Scientist: The target is a carboxypeptidase regulatory-like domain-containing protein from Flavobacteriales: MSQNSCEPQYISNSRVYAEGNISSVERADIAVKLFADDILISETVTNRDGNFALGGPGTSGEKTLYFNRKIISFNTSNKDCSLSYDSLSIILPAKNTSYKFPQIVLEQ

The starting design is a 75-residue minibinder: MKIRKRKDEPLTEEDKEEIIEDTEEYAKKEGISFMTAYSMVHAELYQKEESGEIKLSDEEWDKLYEYYLKRKKKQ

Predicted structure:
Amino acid sequence: MSQNSCEPQYISNSRVYAEGNISSVERADIAVKLFADDILISETVTNRDGNFALGGPGTSGEKTLYFNRKIISFNTSNKDCSLSYDSLSIILPAKNTSYKFPQIVLEQ
Amino acid sequence: MKIRKRKDEPLTEEDKEEIIEDTEEYAKKEGISFMTAYSMVHAELYQKEESGEIKLSDEEWDKLYEYYLKRKKKQ
């Protein structure tokens, strides 16, 4: 436990946020879903330019950003994000409340 | 959907209820789920907070989500 601030140290449980861009030829109206412990907590679709942003309730655990298409590659400055075994999702470690993926390439 | 909140003013309970009602109307207008609409509103609020346009306490975020859940149960 932290004793340096006199305040409880929490990862915020009030929100989680993810944004990114799908750079593939088919990039619009792609469903993007965010899961915590197999519970869908947030969902959106990409716009015409392949951009998405979604937010929802925070939790202290790992999140899964699901695209329902195989992910060929992605980039991010967030540490320790990884591709799921089936390549359909990005695993978001419980280190941050904000995740950014400037380029995601999906299999067409 | 537009969130009109001055940078130095907390959200009132009426503000939070209005945000959720507007979210539901947006969902119906666009033909998207209420969850999707709320996810978009949440992202917009986060972006405004990041830019310094607004500031929401953790309590305000939690309460907004409570209003969303209450309204969702009526679906």
């Amino acid at each position: 436990m932290s004793q340096n601030s006199c305040e409880p140290q929490y990862i915020s449980n009030s929100r989680v946020y993810a944004e990114g861009n799908i750079s593939s030829v088919e990039r619009a109206d792609i469903a993007v879903k965010l899961f915590a412990d197999d519970i869908l907590i947030s969902e959106t679709v990409t716009n015409r330019d392949g951009n998405f942003a979604l937010g929802g309730p925070g939790t202290s655990g790992e999140k899964t950003l699901y695209f329902n298409r195989k992910i060929i590659s992605f980039n991010t400055s967030n540490k320790d994000c990884s591709l799921s075994y089936d390549s359909l999702s990005i695993i978001l470690p419980a280190k941050n409340t904000s995740y950014k993926f400037p380029q995601i390439v999906l299999e067409q | 959907m537009k969130i009109r909140k001055r940078k130095d003013e907390p959200l009132t309970e009426e503000d939070k209820e209005e945000i959720i009602e507007d979210t539901e109307e947006y969902a119906k207008k666009e033909g998207i789920s209420f969850m999707t609409a709320y996810s978009m509103v949440h992202a917009e609020l986060y972006q405004k907070e990041e830019s310094g346009e607004i500031k929401l306490s953790d309590e305000e975020w939690d309460k907004l989500y409570e209003y969303y859940l209450k309204r969702k149960k009526k679906q």

How does it sit?

Colleague: Every structure and binding outcome here comes from computation rather than experiment. The binder lays its second helix, residues 35 to 49 of which touch the target, across a set of strands. Its Ser33, Met35 and Thr36 gather around target Glu43, while its Ser39, His42 and Ala43 meet the target's Ala53 to Gly56 stretch. Binder Tyr46, Gln47 and Glu49 reach target Arg15 or Tyr17, and the third helix covers target Ser14, Arg15 and Pro57.

Scientist: Is binding preserved with Ser39His, His42Gln and Trp61Asn?

Colleague: No, predicted binding falls sharply, and the variant has no reliable placement. Ser39 normally hydrogen-bonds to target Ser42 and the backbones of Glu43 and Gly55, His42 lies over Gly55 and Gly56, and Trp61 covers Ser14 and Arg15. Histidine may crowd position 39, while asparagine offers far less surface than tryptophan.

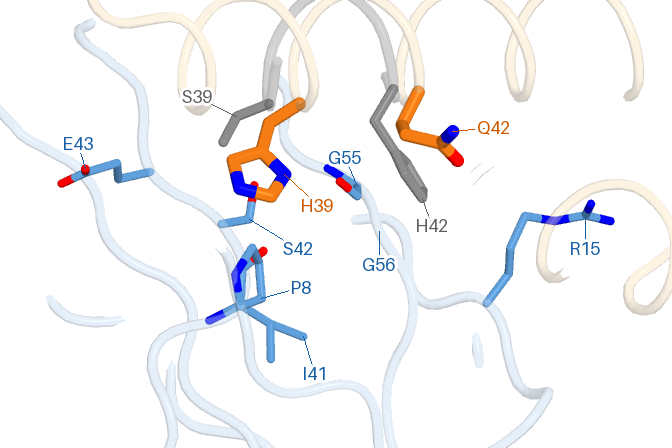
Ser39His and His42Gln near target Ser42, Glu43, Gly55 and Gly56, with old side chains gray, new ones orange and target residues blue. Dashes in these pictures mark polar contacts in a single prediction; a bond that most other predictions lack is treated as absent in the text.

Scientist: How does binding shift with Met35Phe, Ser39Tyr, Ala43Met and Gln47Arg?

Colleague: Steeply downward in the prediction, with no trustworthy pose. Ala43 nestles against target Tyr17, Ala53 and Leu54, so enlarging both it and Ser39 could prop the helix away. Met35's packing and Gln47's hydrogen bond to Tyr17 are also at stake.

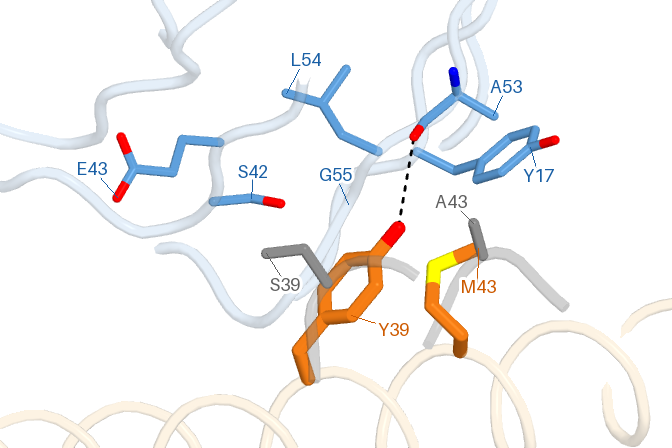
Ser39Tyr and Ala43Met beside target Tyr17, Ser42, Ala53 and Leu54.

Scientist: Is Ser33Met with Asp62Ala an upgrade?

Colleague: No, a large predicted downgrade, with the docking uncertain. Ser33 hydrogen-bonds to target Glu43, and Asp62 to target Ser14. Neither new side chain can do that, which may loosen both ends of the interface.

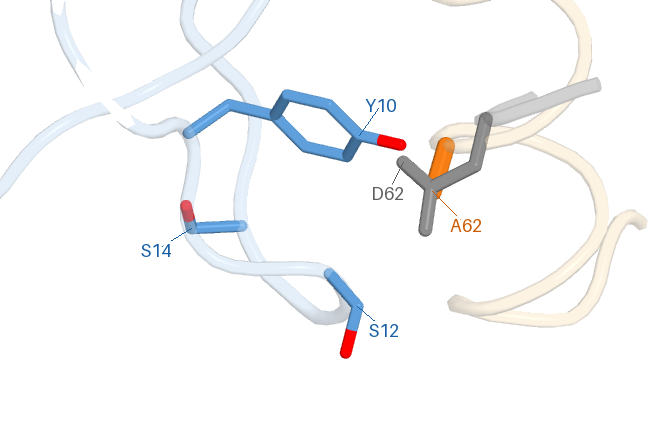
Asp62Ala near target Tyr10, Ser12 and Ser14.

Scientist: Would Ser33Tyr, Ser39Leu and Met40His make binding worse or better?

Colleague: Much worse, as modelled, and no convincing complex forms. Met40 only grazes target Thr44, so I suspect the serines more: both give up small hydrogen-bonding side chains near target Glu43 for bulky ones.

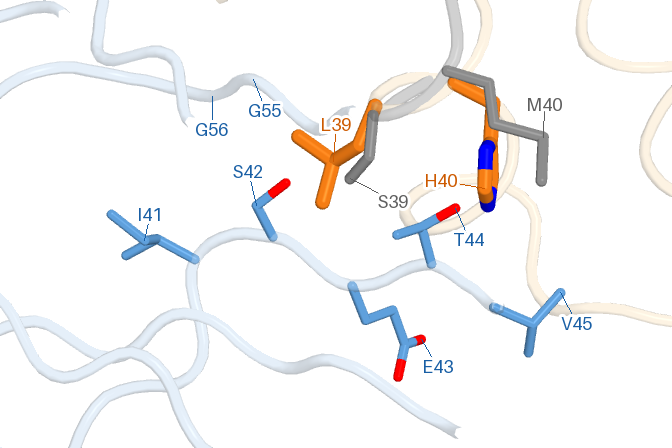
Ser39Leu and Met40His near target Ser42, Glu43 and Thr44, with the variant overlaid on the earlier design's pose.

Scientist: Does the Tyr46Trp, Tyr65Phe variant retain less affinity than the incumbent?

Colleague: Yes, far less is predicted, and its position is unresolved. Tyr46 rests against target Arg15 and Tyr17 and hydrogen-bonds to Ser98, where tryptophan may be too wide. Phenylalanine could in principle keep Tyr65's contact with target Pro57.

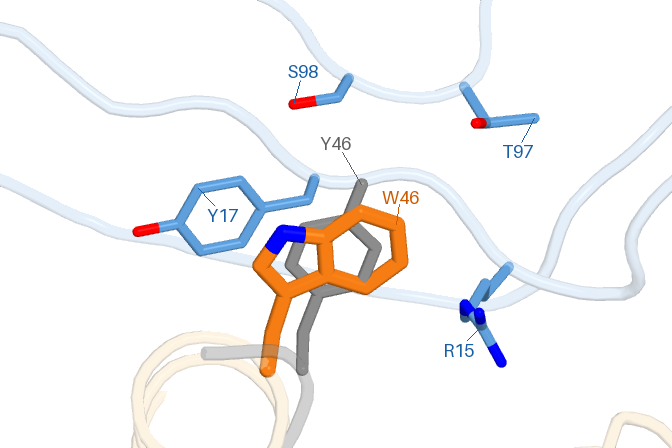
Tyr46Trp among target Arg15, Tyr17 and Ser98.

Scientist: Does binding survive Tyr46Phe and Tyr67Phe?

Colleague: No, it's greatly reduced in the model, without a dependable pose. Phe46 lacks the hydroxyl that reaches target Ser98, so a polar group may matter here. Tyr67 has no lasting target contact, though its mutation could affect the binder's fold.

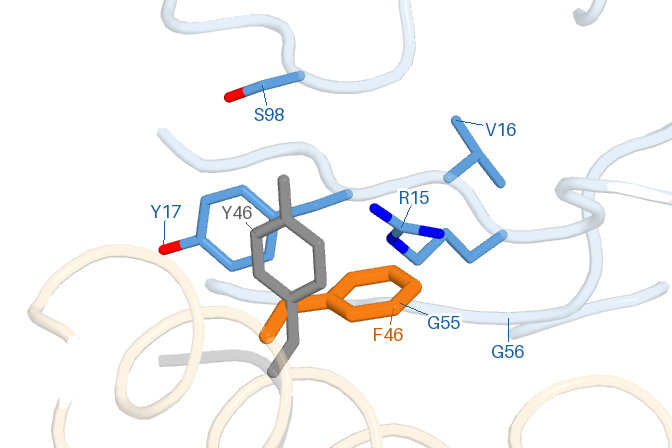
Tyr46Phe beside target Arg15, Tyr17 and Ser98.

Scientist: Which way does binding move with Met35His, Gln47Met, Asp62Glu and Arg71Lys?

Colleague: Far downward, by prediction, and the pose becomes doubtful. Histidine is more polar than the methionine lying on target Leu40 and Glu43, and Met47 can't reproduce the hydrogen bond to Tyr17. Asp62's bond to Ser14 could also suffer, while Arg71 sits off the interface. I can't separate these effects.

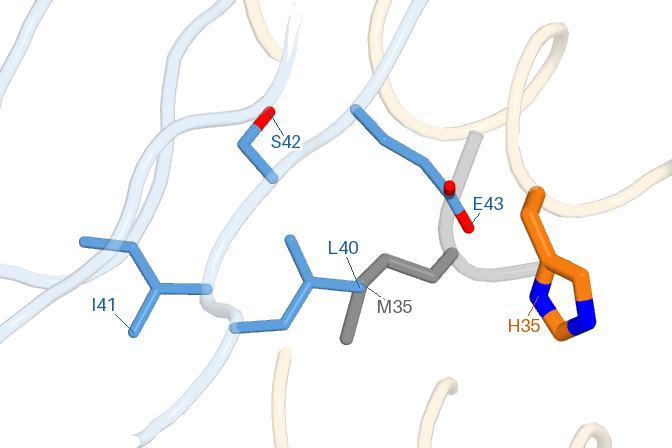
Met35His near target Leu40, Ile41, Ser42 and Glu43.

Scientist: Is Tyr46His with Asp62Glu an upgrade?

Colleague: Yes, a large predicted upgrade, and it becomes the incumbent. His46 still lies against target Tyr17 but hydrogen-bonds to Arg15 instead of Ser98. Glu62 rests on target Ser14 without the old hydrogen bond, and binder Asp58 loses its salt bridge to Arg15. A compact polar ring may fit better at 46, though neither mutation is tested alone.

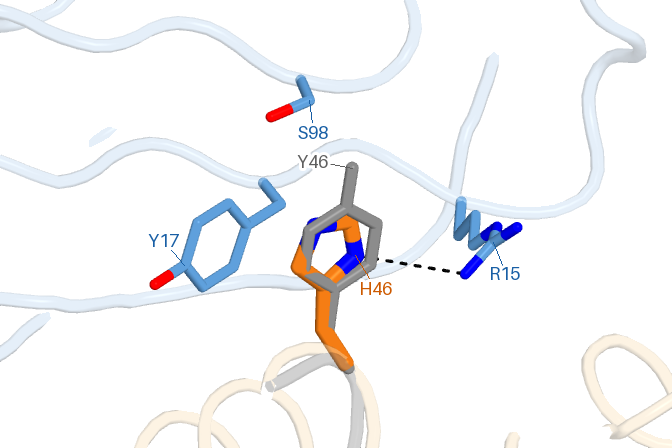
Tyr46His with target Arg15, Tyr17 and Ser98.

Scientist: Would adding Ile20Met, Tyr26Leu and Met35Phe hurt or help?

Colleague: It helps predicted binding, so all three carry forward. Phe35 covers target Leu40 through Glu43, as methionine does in the previous incumbent, perhaps more snugly with its flat ring. Binder Thr36 gains packing on Glu43, while Ser33 loses its hydrogen bond there. Positions 20 and 26 lack steady target contacts but could contribute indirectly.

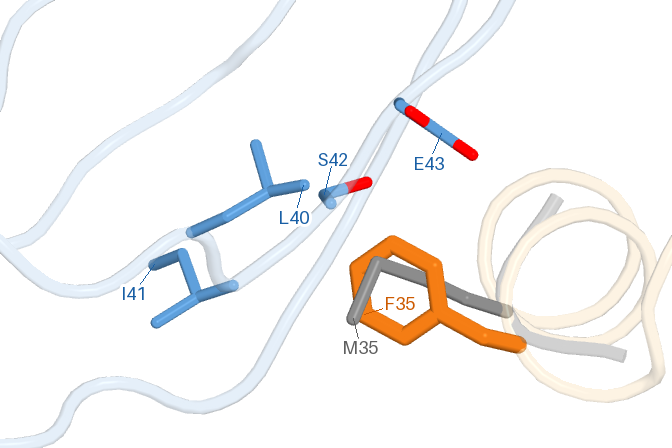
Met35Phe against target Leu40, Ile41, Ser42 and Glu43.

Scientist: Do Phe35Gln and Ser39Met leave less affinity than the incumbent has?

Colleague: Yes, much less is expected, and the binder finds no clear seat. Glutamine gives up the aromatic surface over target Leu40 and Ile41. Methionine removes the hydroxyl near target Ser42 and probably needs more room.

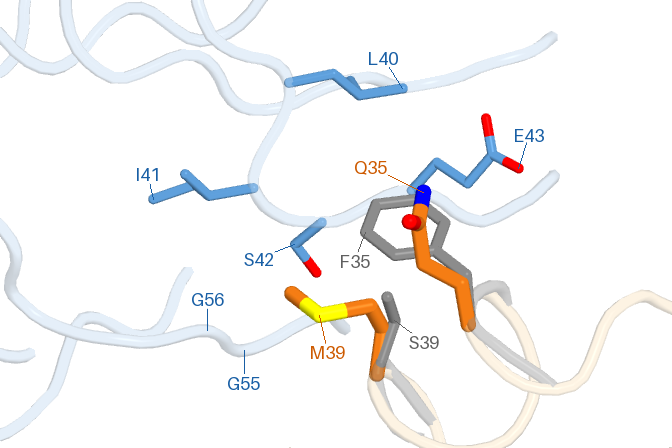
Ser39Met and Phe35Gln near target Leu40 to Glu43, with the variant superimposed on the earlier design's pose.

Scientist: Is binding preserved with Glu50Ala and Glu62Ala?

Colleague: No, the computed loss is large. In the incumbent, Glu50 forms a salt bridge with target Lys100 and a hydrogen bond with Ser98, despite the like-charged Glu19 nearby, and Glu62 touches Ser14. Neither alanine keeps a steady contact. His46's bond to Arg15 and Asp58's packing on Ser14 also disappear, suggesting a wider loosening.

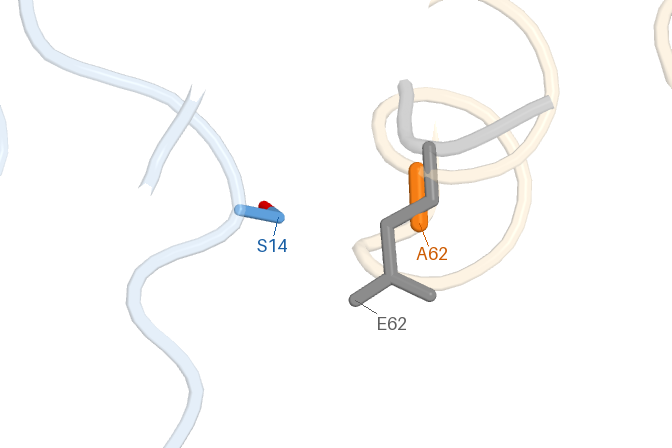
Glu62Ala beside target Ser14.

Scientist: How does binding shift, if at all, with Ile3Leu, Arg6Lys, Lys16Met and Ser51Arg?

Colleague: Upward in the prediction, making this the incumbent. None of these positions steadily touches the target, before or after. Binder Ser39 gains packing on Glu43, while binder Lys55 approaches the similarly positive Arg15. The contacts don't really explain the gain.

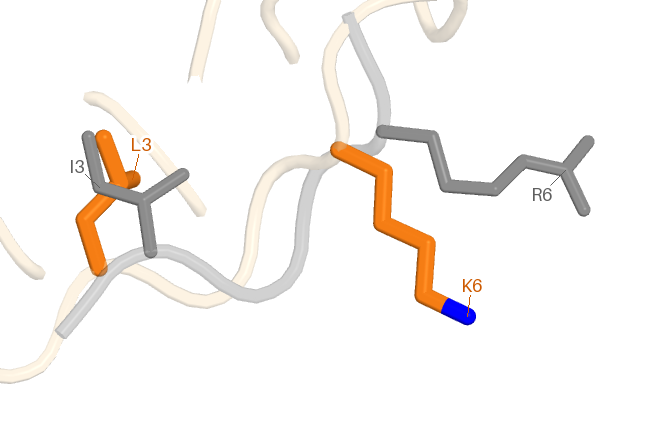
Ile3Leu and Arg6Lys, with no target residue near enough to be drawn.

Scientist: Is the Phe35Ile, Ser39Phe, Glu62Ile variant an upgrade?

Colleague: No, a severe predicted downgrade, with no credible pose. Phenylalanine at 39 would force a ring into the spot where serine bonds to target Ser42 and Glu43. Isoleucine at 35 may cover the strand less well, while Glu62 by now only brushes target Asn13 and Ser14.

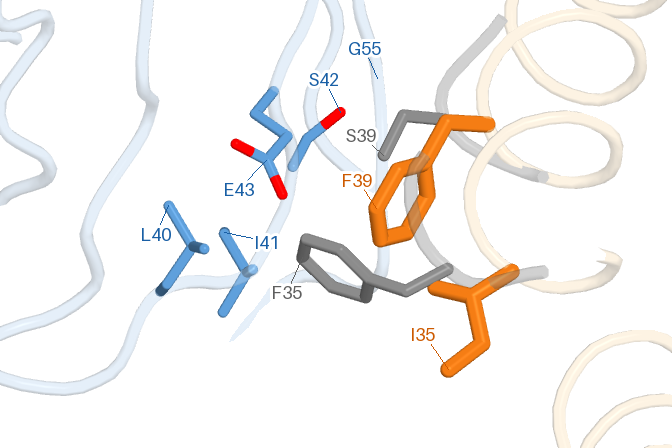
Ser39Phe and Phe35Ile near target Leu40 to Glu43 and Gly55.

Scientist: Would Ser39Leu with Trp61Gln bind worse or better?

Colleague: Far worse, the model says, and it can't place the binder with confidence. Leucine can't make serine's side-chain hydrogen bonds, and glutamine lacks the broad ring that covers target Ser14 and Arg15. Either could be responsible.

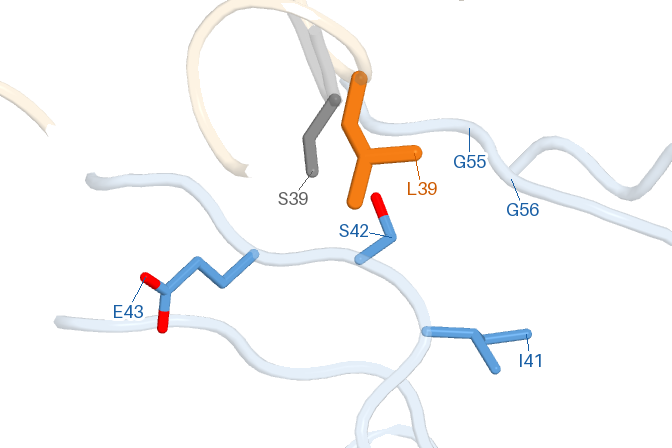
Ser39Leu near target Ser42, Glu43 and Gly55, with the variant set onto the earlier design's pose.

Scientist: Is less affinity retained with Phe35Tyr, His42Tyr, His46Phe and Tyr67Phe?

Colleague: Yes, predicted affinity is far lower. Tyr35 touches only target Glu43, losing Leu40 through Ser42. Phe46 lies against Arg15, Tyr17 and Ser98 but drops the hydrogen bond to Arg15. Tyr42 keeps histidine's contacts, and position 67 stays clear of the target. Binder Thr36 lets go of Glu43 and Ser39 trades packing on Ser42 for Leu54, so the helix seems to shift.

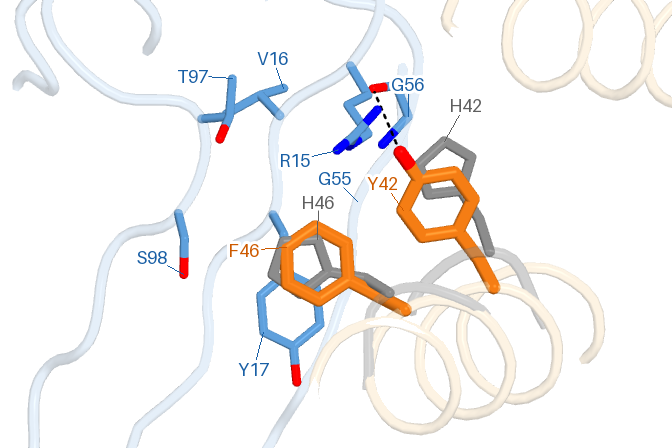
His42Tyr and His46Phe near target Arg15, Tyr17, Gly55 and Gly56.

Scientist: Does binding hold up with Gln47Met, Glu49Asn and Glu50Asp?

Colleague: No, it drops heavily in the prediction, leaving the pose unsettled. Methionine forfeits the hydrogen bond to target Tyr17, and neutral asparagine can't replace Glu49's salt bridge to Arg15. Aspartate keeps the charge at 50 but may fall short of Lys100.

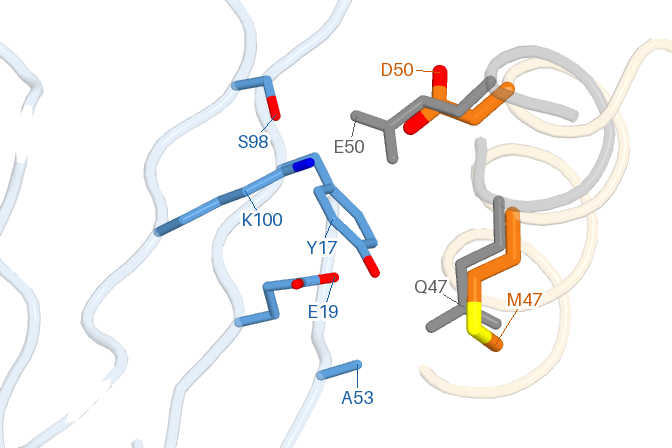
Gln47Met and Glu50Asp near target Tyr17, Glu19, Ser98 and Lys100.

Scientist: What shift comes with Thr36His, Glu49Asp, Glu50Ser and Glu62Phe?

Colleague: A large downward one, as computed. His36 spreads over target Glu43, Thr44 and Val45 but loses threonine's hydrogen bond, and binder Ser39 loses its backbone bond to Gly55. Ser50 no longer reaches Ser98 or Lys100. Asp49 keeps the Arg15 salt bridge, Phe62 just skims Ser14, and binder Lys55 moves away from Arg15. The added packing apparently doesn't repay the lost polar contacts.

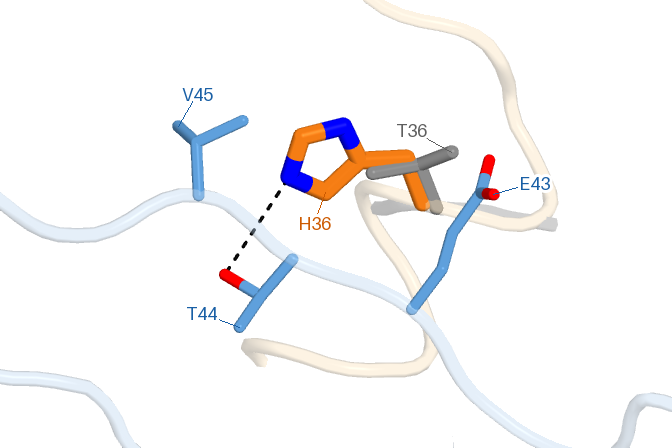
Thr36His against target Glu43, Thr44 and Val45.

Scientist: Is Ser39Thr with Ala43Glu, Glu50Gln and Glu62Gln an upgrade?

Colleague: No, a major predicted downgrade, with no secure docking. Threonine keeps a hydroxyl, but its methyl may crowd position 39. Glutamate would push a charge into alanine's niche by target Tyr17 and Leu54, and Gln50 can't form the Lys100 salt bridge. Position 62 has little contact to lose.

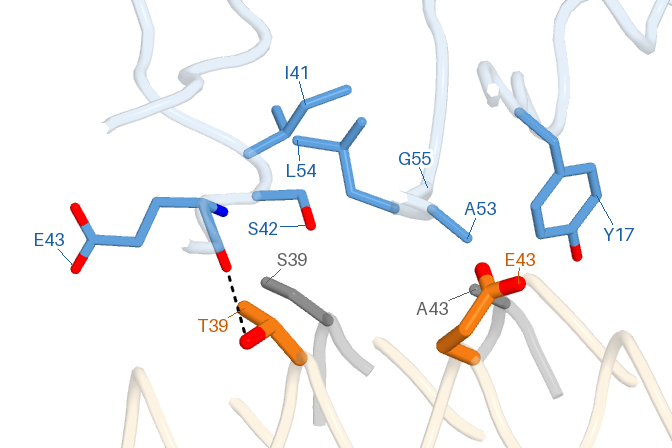
Ser39Thr and Ala43Glu near target Tyr17, Ser42, Ala53 and Leu54.

Scientist: Would Thr36Asn, Ala43Tyr and Trp61Tyr make it worse or better?

Colleague: Much worse in the model, which gives no firm pose. Tyrosine is probably too large for the space beside target Tyr17, Ala53 and Leu54. The other mutations may disturb Thr36's hold on Glu43 and Trp61's cover over Ser14 and Arg15.

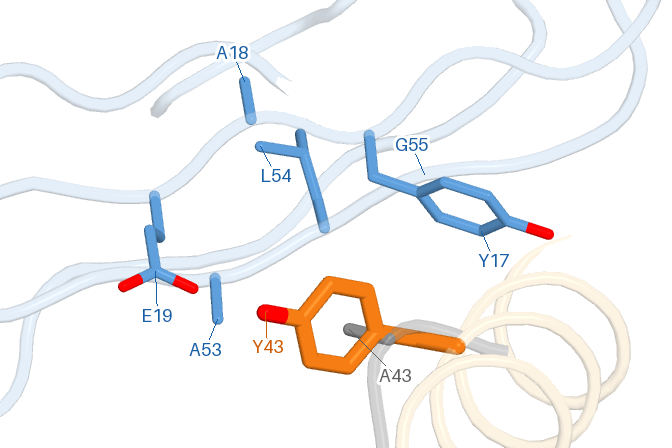
Ala43Tyr beside target Tyr17, Ala53 and Leu54.

Scientist: Which design is best overall?

Colleague: The one combining Tyr46His and Asp62Glu; Ile20Met, Tyr26Leu and Met35Phe; and Ile3Leu, Arg6Lys, Lys16Met and Ser51Arg. It is predicted to bind far better than the start, with a confidently modelled interface: MKLRKKKDEPLTEEDMEEIMEDTEELAKKEGISFFTAYSMVHAELHQKEERGEIKLSDEEWEKLYEYYLKRKKKQ

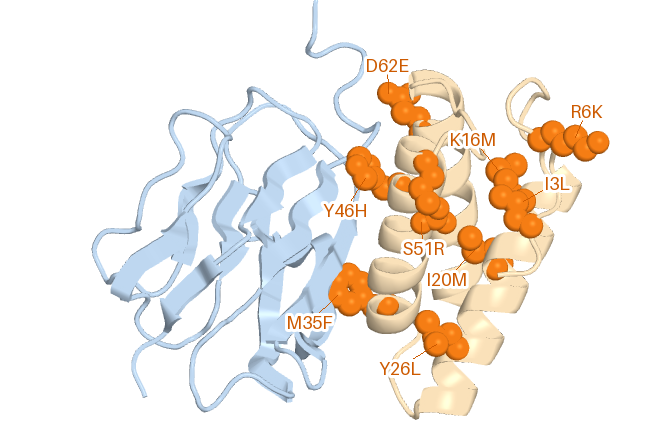
The whole final complex, with the target pale blue, the binder pale orange and side chains that differ from the start as orange spheres.

Scientist: So what does this target want from a binder?

Colleague: The predictions favor a helix lying close against its strands, with small residues at the center: serine at 39 to hydrogen-bond with target Ser42 and Glu43, and alanine at 43 beside Tyr17, Ala53 and Leu54. Around these, they favor broad packing from Phe35 over target Leu40 to Glu43, His42 over Gly55 and Gly56, Trp61 over Ser14 and Arg15, and Tyr65 on Pro57.

The preferred polar partners are binder Thr36 for target Glu43, His46 for Arg15 and Gln47 for Tyr17, with an acid at 49 for Arg15 and glutamate at 50 for Lys100. The things to avoid are added bulk at 39 or 43, larger or nonpolar rings at 46, smaller residues at 61, and shortening or neutralizing Glu50. Every variant combines mutations, so each of these preferences remains an inference.